# Fitting a helical minibinder to a Paraburkholderia phosphohydrolase

The starting design was a three-helix minibinder of 73 residues, directed at a phosphohydrolase from Paraburkholderia. Every structure and binding effect described here is a computational prediction, not a measurement.

Target sequence: MFASLEARRLDIPVTVDLLFVSAHFAHMGLSSSYANSTQRYELDGADAAKNFLANEGVRRVHCAAAWDAISLHTTPGVTERMNGLTRLLAYGVRADLFGDGVDRVSQMQRSEILEAFPRGGDFANQYLEAVGRGIIHRPETTFGTASADVLERYSSTFYRGNFCGRVLGSRWDTT

Starting design: RSERLELMAKAYDYIVKGADDEDSDESKRLFVALRSAFSVAYFFVVFFGDGDAPEIKEFLKELFDLGEKRLEK

Co-folded model of the target and the binder:
Amino acid sequence: MFASLEARRLDIPVTVDLLFVSAHFAHMGLSSSYANSTQRYELDGADAAKNFLANEGVRRVHCAAAWDAISLHTTPGVTERMNGLTRLLAYGVRADLFGDGVDRVSQMQRSEILEAFPRGGDFANQYLEAVGRGIIHRPETTFGTASADVLERYSSTFYRGNFCGRVLGSRWDTT
Amino acid sequence: RSERLELMAKAYDYIVKGADDEDSDESKRLFVALRSAFSVAYFFVVFFGDGDAPEIKEFLKELFDLGEKRLEK
């Protein structure tokens, strides 16, 4: 069953540097540099990573792969069907945030990671605050995304869009 | 330093340099959000590492420690 992880090393080459850069830029759109942005923060990070990699002389195909991976990394159900970098980035972020798949590593390996990169006493709340603060100025970009869950927690004045409500209240039916 | 580690260092410096121009609370929040990059890269090395695995693990620890020290200022 896990032979697929080994086989993916052969399908589309993913290197630790490309994965680290993609993961590093994945949250770039949350910074105050993007306070005037009106697009999803994932796209701000994807754009920045693509430009950074291109300026460093990285081949166009890898720059595009980083863009895809970052733009989609918060999208469940889709990234599992995509290639190399996109799948690994989404999987790694979910493993880090939710613990998805961490029971597949030994207790020694889990301890090694936590000793190297301590989560601190309040990591989850700090992470959610960083996301909420980074996107509160563009609440409309969260429709249909997990970021709407974050804004619901972060702000008492945020009103979550509802897909069914938008369909039932279609502008085609105005009288 | 290998080309792989050089690219990683440049990406780190790019983002951290921008954070140095912002208030310290914003830098702390950004670093919390960036933590996943270290875990993701470390997981990759654990599962798919090559002969460079110990060097890459040590380098990731160095960058993380440097980031934490910057936040203590």

The binder's first helix lay against target Asp17, Phe20, Phe25 and Phe52. Its second ran from target Ser32 and Arg133, past His27 and Asp96, to Leu88 and Val105. The third covered target Val16, Phe20 and Phe117. Each variant was built on and compared with the template, meaning the best design up to that point.

## 1. L7V

Modeling suggested that, upon L7V, the binder lost much of its affinity. Binder Leu7 had rested against target Asp17, Val21, Phe52 and Glu56, but the variant could not be placed reliably. Valine is shorter and less suited to helices, and either property may have mattered.

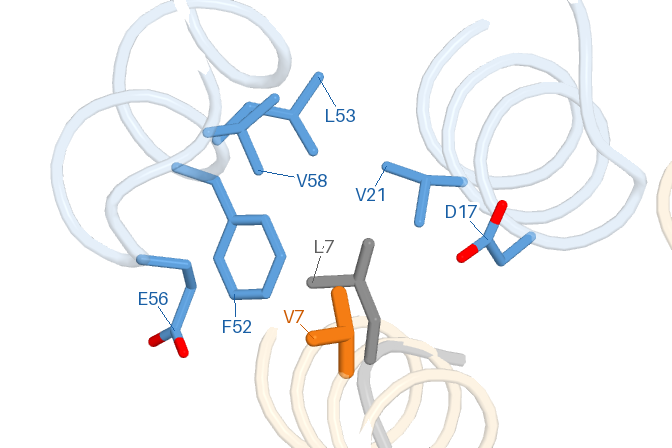
L7V near target Asp17, Val21, Phe52 and Glu56, with the old side chain gray, the new one orange and target residues blue. Only one of the repeated predictions is pictured each time, with dashes for its possible hydrogen bonds; some don't hold up in repeat predictions, and the text doesn't count them.

## 2. A41I/K61E

For A41I/K61E, the model indicated impaired binding. Binder Ile41 reached target Leu19 and Ala23 as well as alanine's partner, Phe20, while Glu61 only grazed target Ala116. Contacts elsewhere disappeared, so the bulkier isoleucine may have shifted the second helix, although the charge reversal could also have contributed.

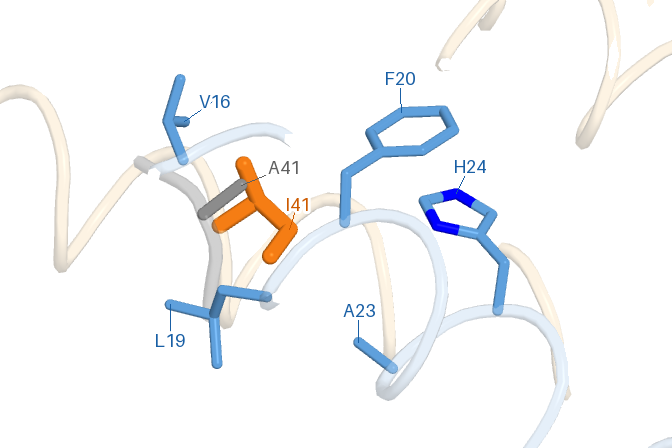
A41I beside target Leu19, Phe20 and Ala23.

## 3. V40F/V45W/F48R

Next came V40F/V45W/F48R, which lowered predicted affinity. Binder Val40 had nestled among target Leu19, Ala23, Gly92 and Val93; phenylalanine lay against Ala95 and Asp96 instead, perhaps too large for that hollow. Binder Trp45 met target Val16, and position 48 still had no lasting partner.

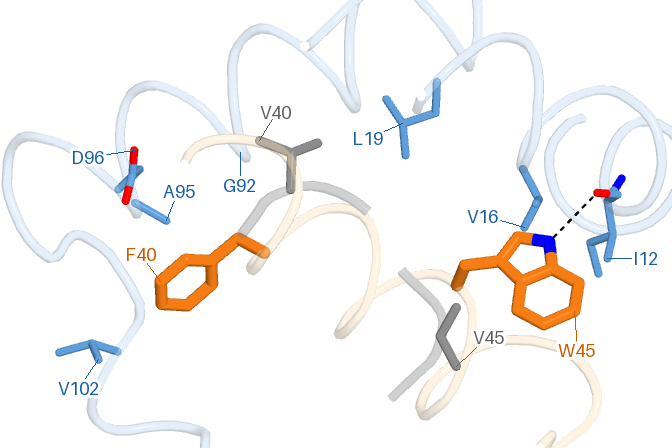
V40F and V45W with target Val16, Leu19, Gly92, Ala95 and Asp96.

## 4. A33F

Following A33F, the modeled complex was far more stable. Binder Ala33 had contacted only target His27, whereas the ring also reached Leu30, Tyr127, Ala130 and Val131. Covering this largely nonpolar patch probably outweighed the loss of a backbone hydrogen bond to His27. This variant became the template.

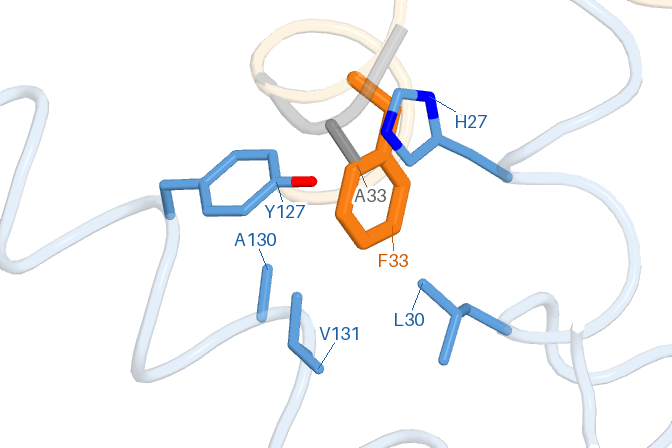
A33F among target His27, Leu30, Tyr127, Ala130 and Val131.

## 5. F43K/F44Y

At a glance, F43K/F44Y seemed binding-neutral in the prediction. Binder Lys43 left target Ala95 but formed a salt bridge with Asp96, and Tyr44 gave up target Thr15 while hydrogen-bonding to the Val14 backbone. Polar gains may have balanced the lost packing. The template was unchanged.

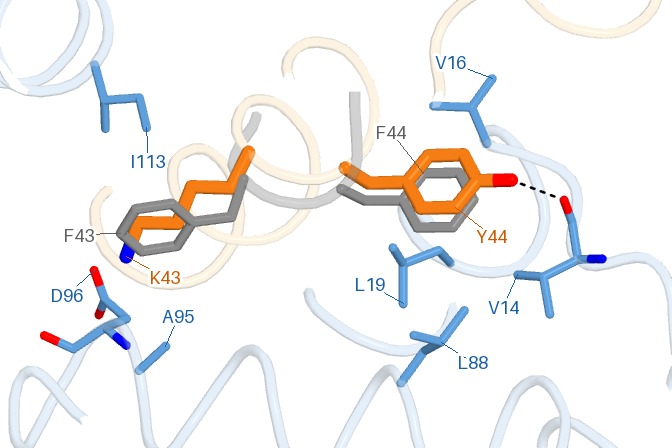
F43K and F44Y with target Val14, Leu19, Leu88, Asp96 and Ile113.

## 6. A11L/L63I

With A11L/L63I in place, predicted binding fell sharply. Binder Leu11 added target His24 and Phe25 to its Phe52 contact, and Ile63 still touched target Phe20. However, binder Leu7 and Tyr12 lost contacts, suggesting that extra bulk at position 11 displaced the first helix; L63I was not tested separately.

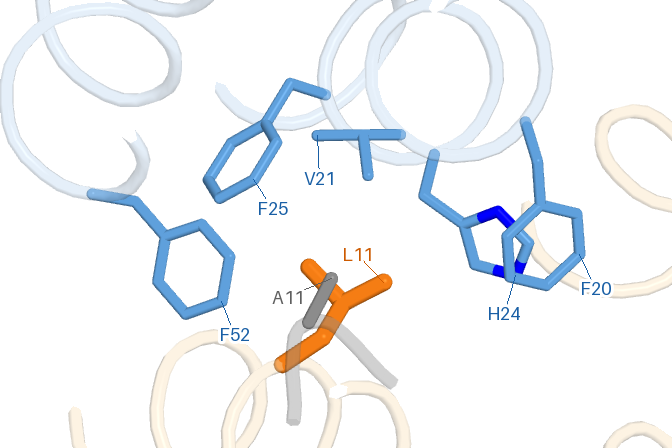
A11L facing target His24, Phe25 and Phe52.

## 7. F33W/R35D

Modeling suggested a large loss of affinity upon F33W/R35D. Binder Trp33 kept most of phenylalanine's partners but missed target Val131. Binder Asp35 touched target Phe117, abandoning arginine's hydrogen bond to the Pro118 backbone and its contacts with Arg119 and Phe123. Either an oversized ring or the short acid could have been responsible.

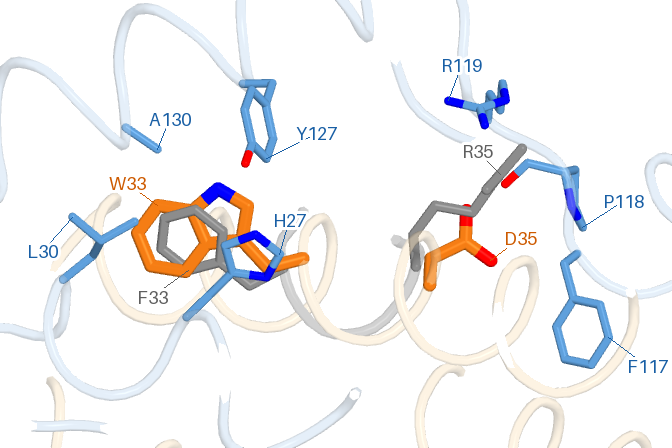
F33W and R35D with target His27, Phe117, Pro118, Arg119 and Tyr127.

## 8. R4Q

The model's verdict on R4Q was essentially unaltered binding. Glutamine leaned on target Asp17 as arginine had. The template had no salt bridge there, which may explain why the binder's charge was dispensable. The substitution was not kept.

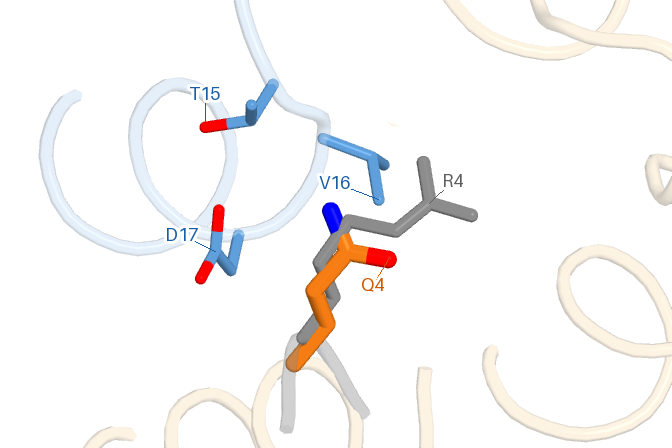
R4Q next to target Val16 and Asp17.

## 9. E26L/F43L/K61D

E26L/F43L/K61D greatly lowered computed affinity. Binder Leu26 could not reproduce glutamate's hydrogen bonds to target Ser32. Binder Leu43 retained target Ile113 but lost Ala95 and Asp96, and Asp61 scarcely reached target Ala116. All the sites gave something up, so the cost could not be assigned to one.

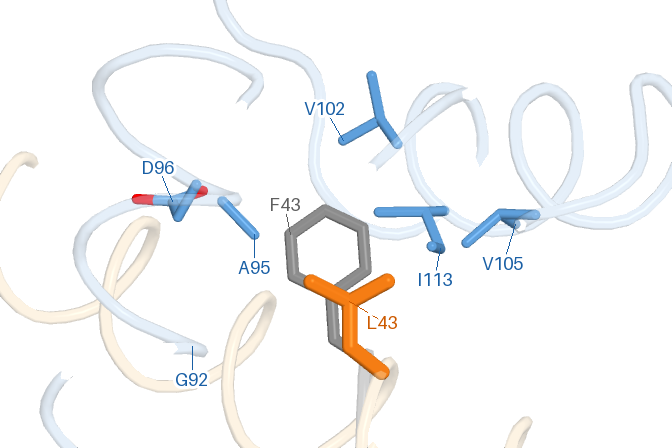
F43L near target Ala95, Asp96 and Ile113.

## 10. R4K/S39R/V46L

Following R4K/S39R/V46L, the complex was predicted to be more stable. Binder Ser39 had made only slight contact, but arginine formed a salt bridge with target Asp96 and hydrogen bonds to the Phe117 and Pro118 backbone, despite the like charge of nearby Arg119. Binder Leu46 added target Ile113 to its Gln109 contact, while Lys4 stayed on target Asp17. Arg39 was a plausible but untested source of the gain, and all three substitutions entered the template.

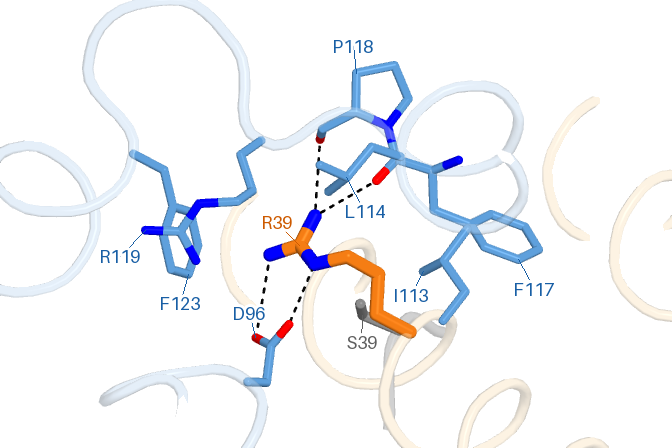
S39R among target Asp96, Phe117, Pro118 and Arg119.

## 11. K4M/F38Y

In the prediction, K4M/F38Y seemed to hurt binding badly. Binder Met4 added target Val16, and Tyr38 kept target Phe20, His24 and Phe117, so the local contacts did not explain the result. Burying a hydroxyl among those rings might have been costly, and binder Tyr12 did lose target Phe20.

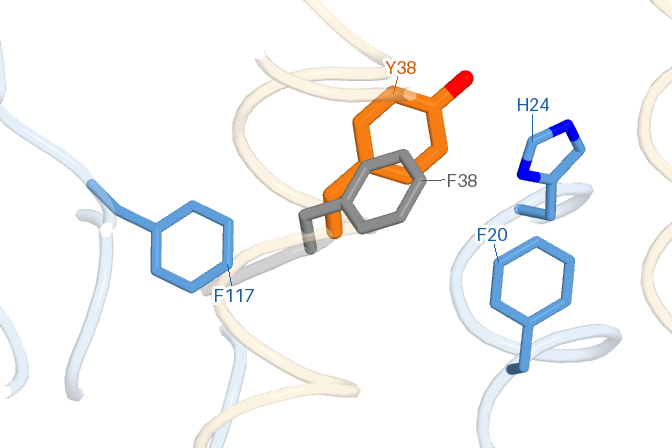
F38Y with target Phe20, His24 and Phe117.

## 12. K4N/R29W

With K4N/R29W in place, modeled binding fell. Binder Asn4 still met target Asp17. Binder Trp29 lay against target Glu129, Ala130 and Arg133 but lacked arginine's hydrogen bonds to the Leu30 and Ala130 backbone. Those bonds may have been worth more than relieving the repulsion from Arg133.

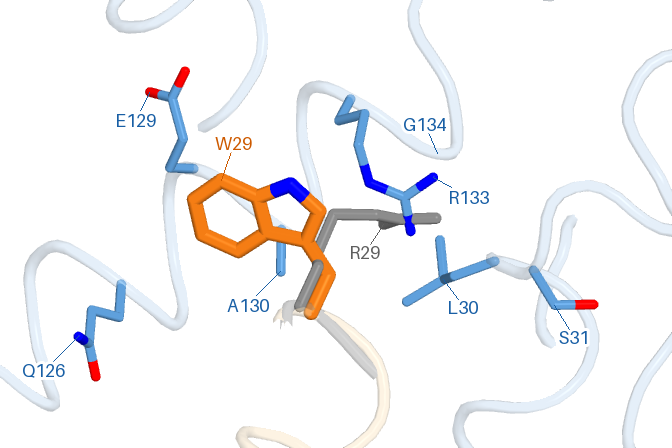
R29W near target Leu30, Glu129, Ala130 and Arg133.

## 13. L60P/F64S

Modeling suggested that, upon L60P/F64S, affinity dropped steeply. Binder position 60 moved from target Phe20 to Phe117, and Ser64 offered Phe117 much less surface than a ring. Proline also lacks the amide hydrogen a helix needs, so the third helix was probably distorted.

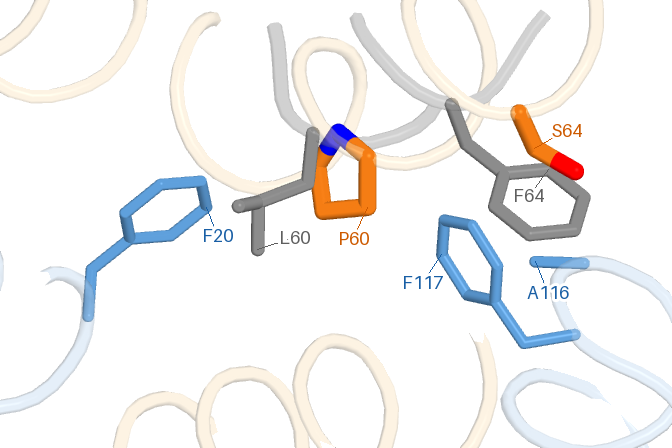
L60P and F64S beside target Phe20, Ala116 and Phe117.

## 14. F48N

For F48N, the model showed binding about unchanged. Binder Phe48 had touched target Leu88, whereas asparagine found no consistent partner. That contact, at the end of the second helix, apparently contributed little. The template kept phenylalanine.

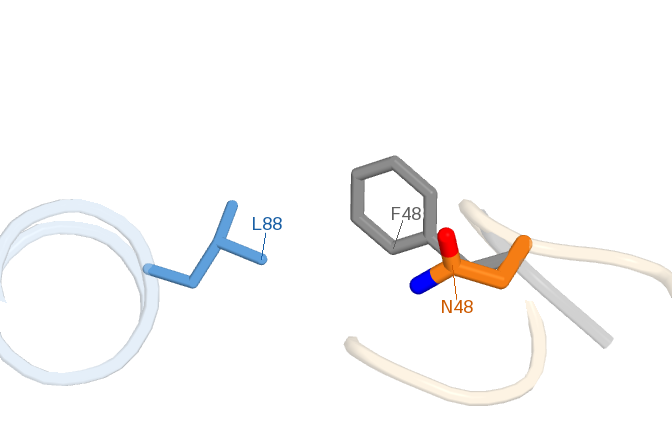
F48N near target Leu88.

## 15. F33K/I56Y

F33K/I56Y neither clearly raised nor lowered predicted affinity. Binder Lys33 lost target Tyr127 and Val131, but kept Leu30 and Ala130 and made a backbone hydrogen bond to His27. Binder Tyr56 remained on target Val16. Lysine's long carbon chain may have partly stood in for the ring, unless Tyr56 masked a loss. Neither was carried forward.

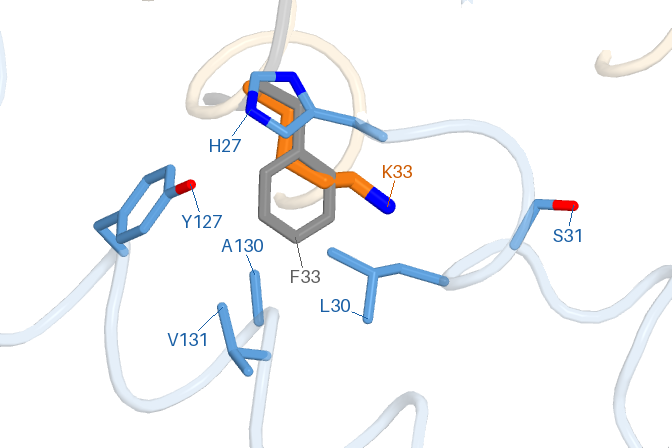
F33K with target His27, Leu30, Tyr127 and Ala130.

## 16. K61R

Following K61R, the computed complex was about equally stable. Arginine rested on target Ala116 just as lysine had, consistent with two long, basic side chains being interchangeable here. The template retained Lys61.

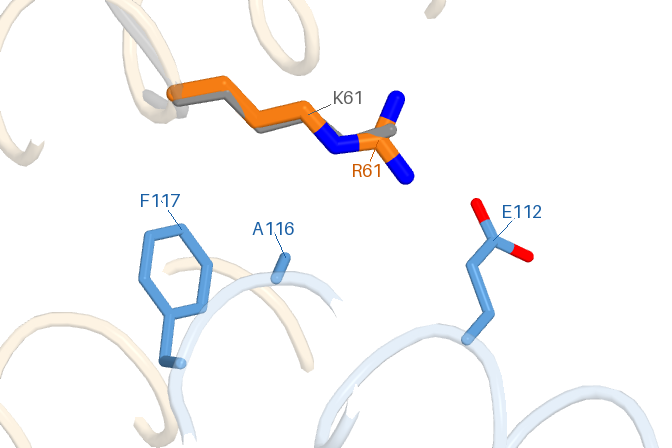
K61R beside target Glu112, Ala116 and Phe117.

## 17. L34Y/F43Y

L34Y/F43Y seemed to help predicted binding. Binder Tyr34 settled against target His24, which leucine had only brushed. Binder Tyr43 covered target Ala95, Asp96 and Ile113, whereas phenylalanine in this template reached only Ile113. Tyrosine plausibly suited both partly polar surfaces, and the pair joined the template.

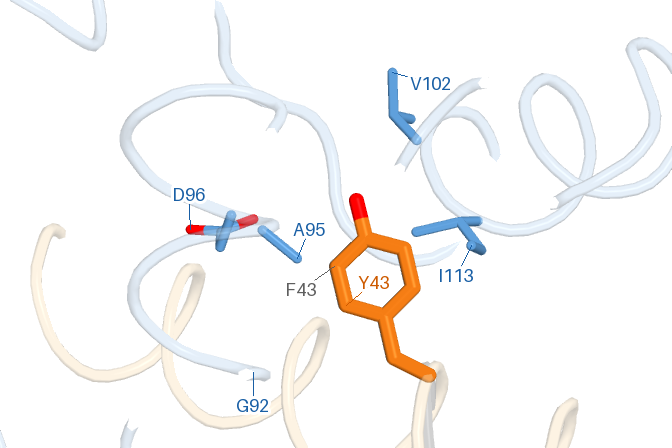
F43Y against target Ala95, Asp96 and Ile113.

## 18. E26D/F33Y/Y34R

With E26D/F33Y/Y34R in place, predicted binding declined. The shorter binder Asp26 lost both the hydrogen bond to target Ser32 and the salt bridge with Arg133, and Arg34 hardly met target His24. Binder Tyr33 gained hydrogen bonds to the target backbone at Ala130 and Val131, but any benefit was apparently outweighed.

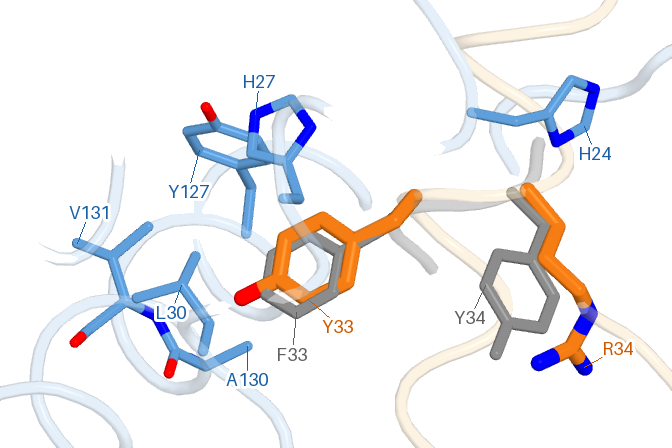
F33Y and Y34R with target His24, His27, Ala130 and Val131.

## What the predictions favor

The best design was variant 17, carrying R4K/A33F/L34Y/S39R/F43Y/V46L. It was predicted to bind far better than the starting design, with a confidently modeled interface.

Final design: RSEKLELMAKAYDYIVKGADDEDSDESKRLFVFYRSAFRVAYYFVLFFGDGDAPEIKEFLKELFDLGEKRLEK

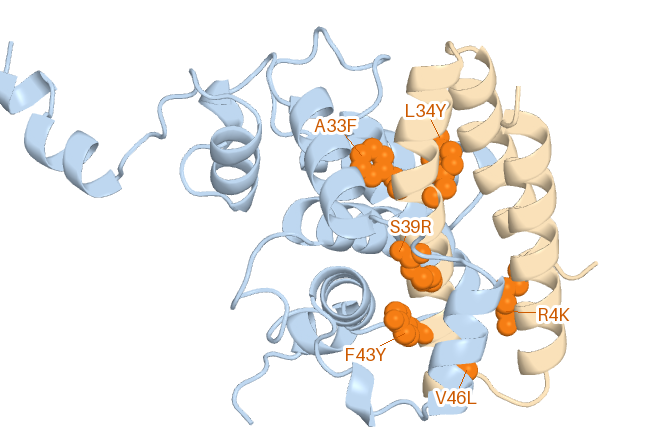
The final complex, with the target pale blue, the binder pale orange and side chains differing from the start as orange spheres.

The predictions favored a second helix that filled open surface on the target. The clearest case was Phe33, spanning the patch around target Leu30, Tyr127 and Ala130, although lysine was tolerated there alongside I56Y. Evidence from combined substitutions supported Arg39 against target Asp96 and the nearby backbone, Tyr34 on target His24, and Tyr43 and Leu46 over target Ile113.

Long polar side chains appeared worth keeping at binder Glu26, Arg29 and Arg35, where they hydrogen-bonded to the target's backbone. So did the binder's nonpolar Leu7, near target Phe52, and Phe38, Leu60 and Phe64, around target Phe20 and Phe117. Single substitutions were tolerated at binder positions 4 (glutamine), 48 (asparagine) and 61 (arginine).

The predictions argued against shortening Leu7 to valine. Less directly, since these changes came with others, they also disfavored enlarging the binder's Ala11, Val40 or Ala41, adding a hydroxyl at position 38, placing acids at 35 or 61, and putting proline in the third helix.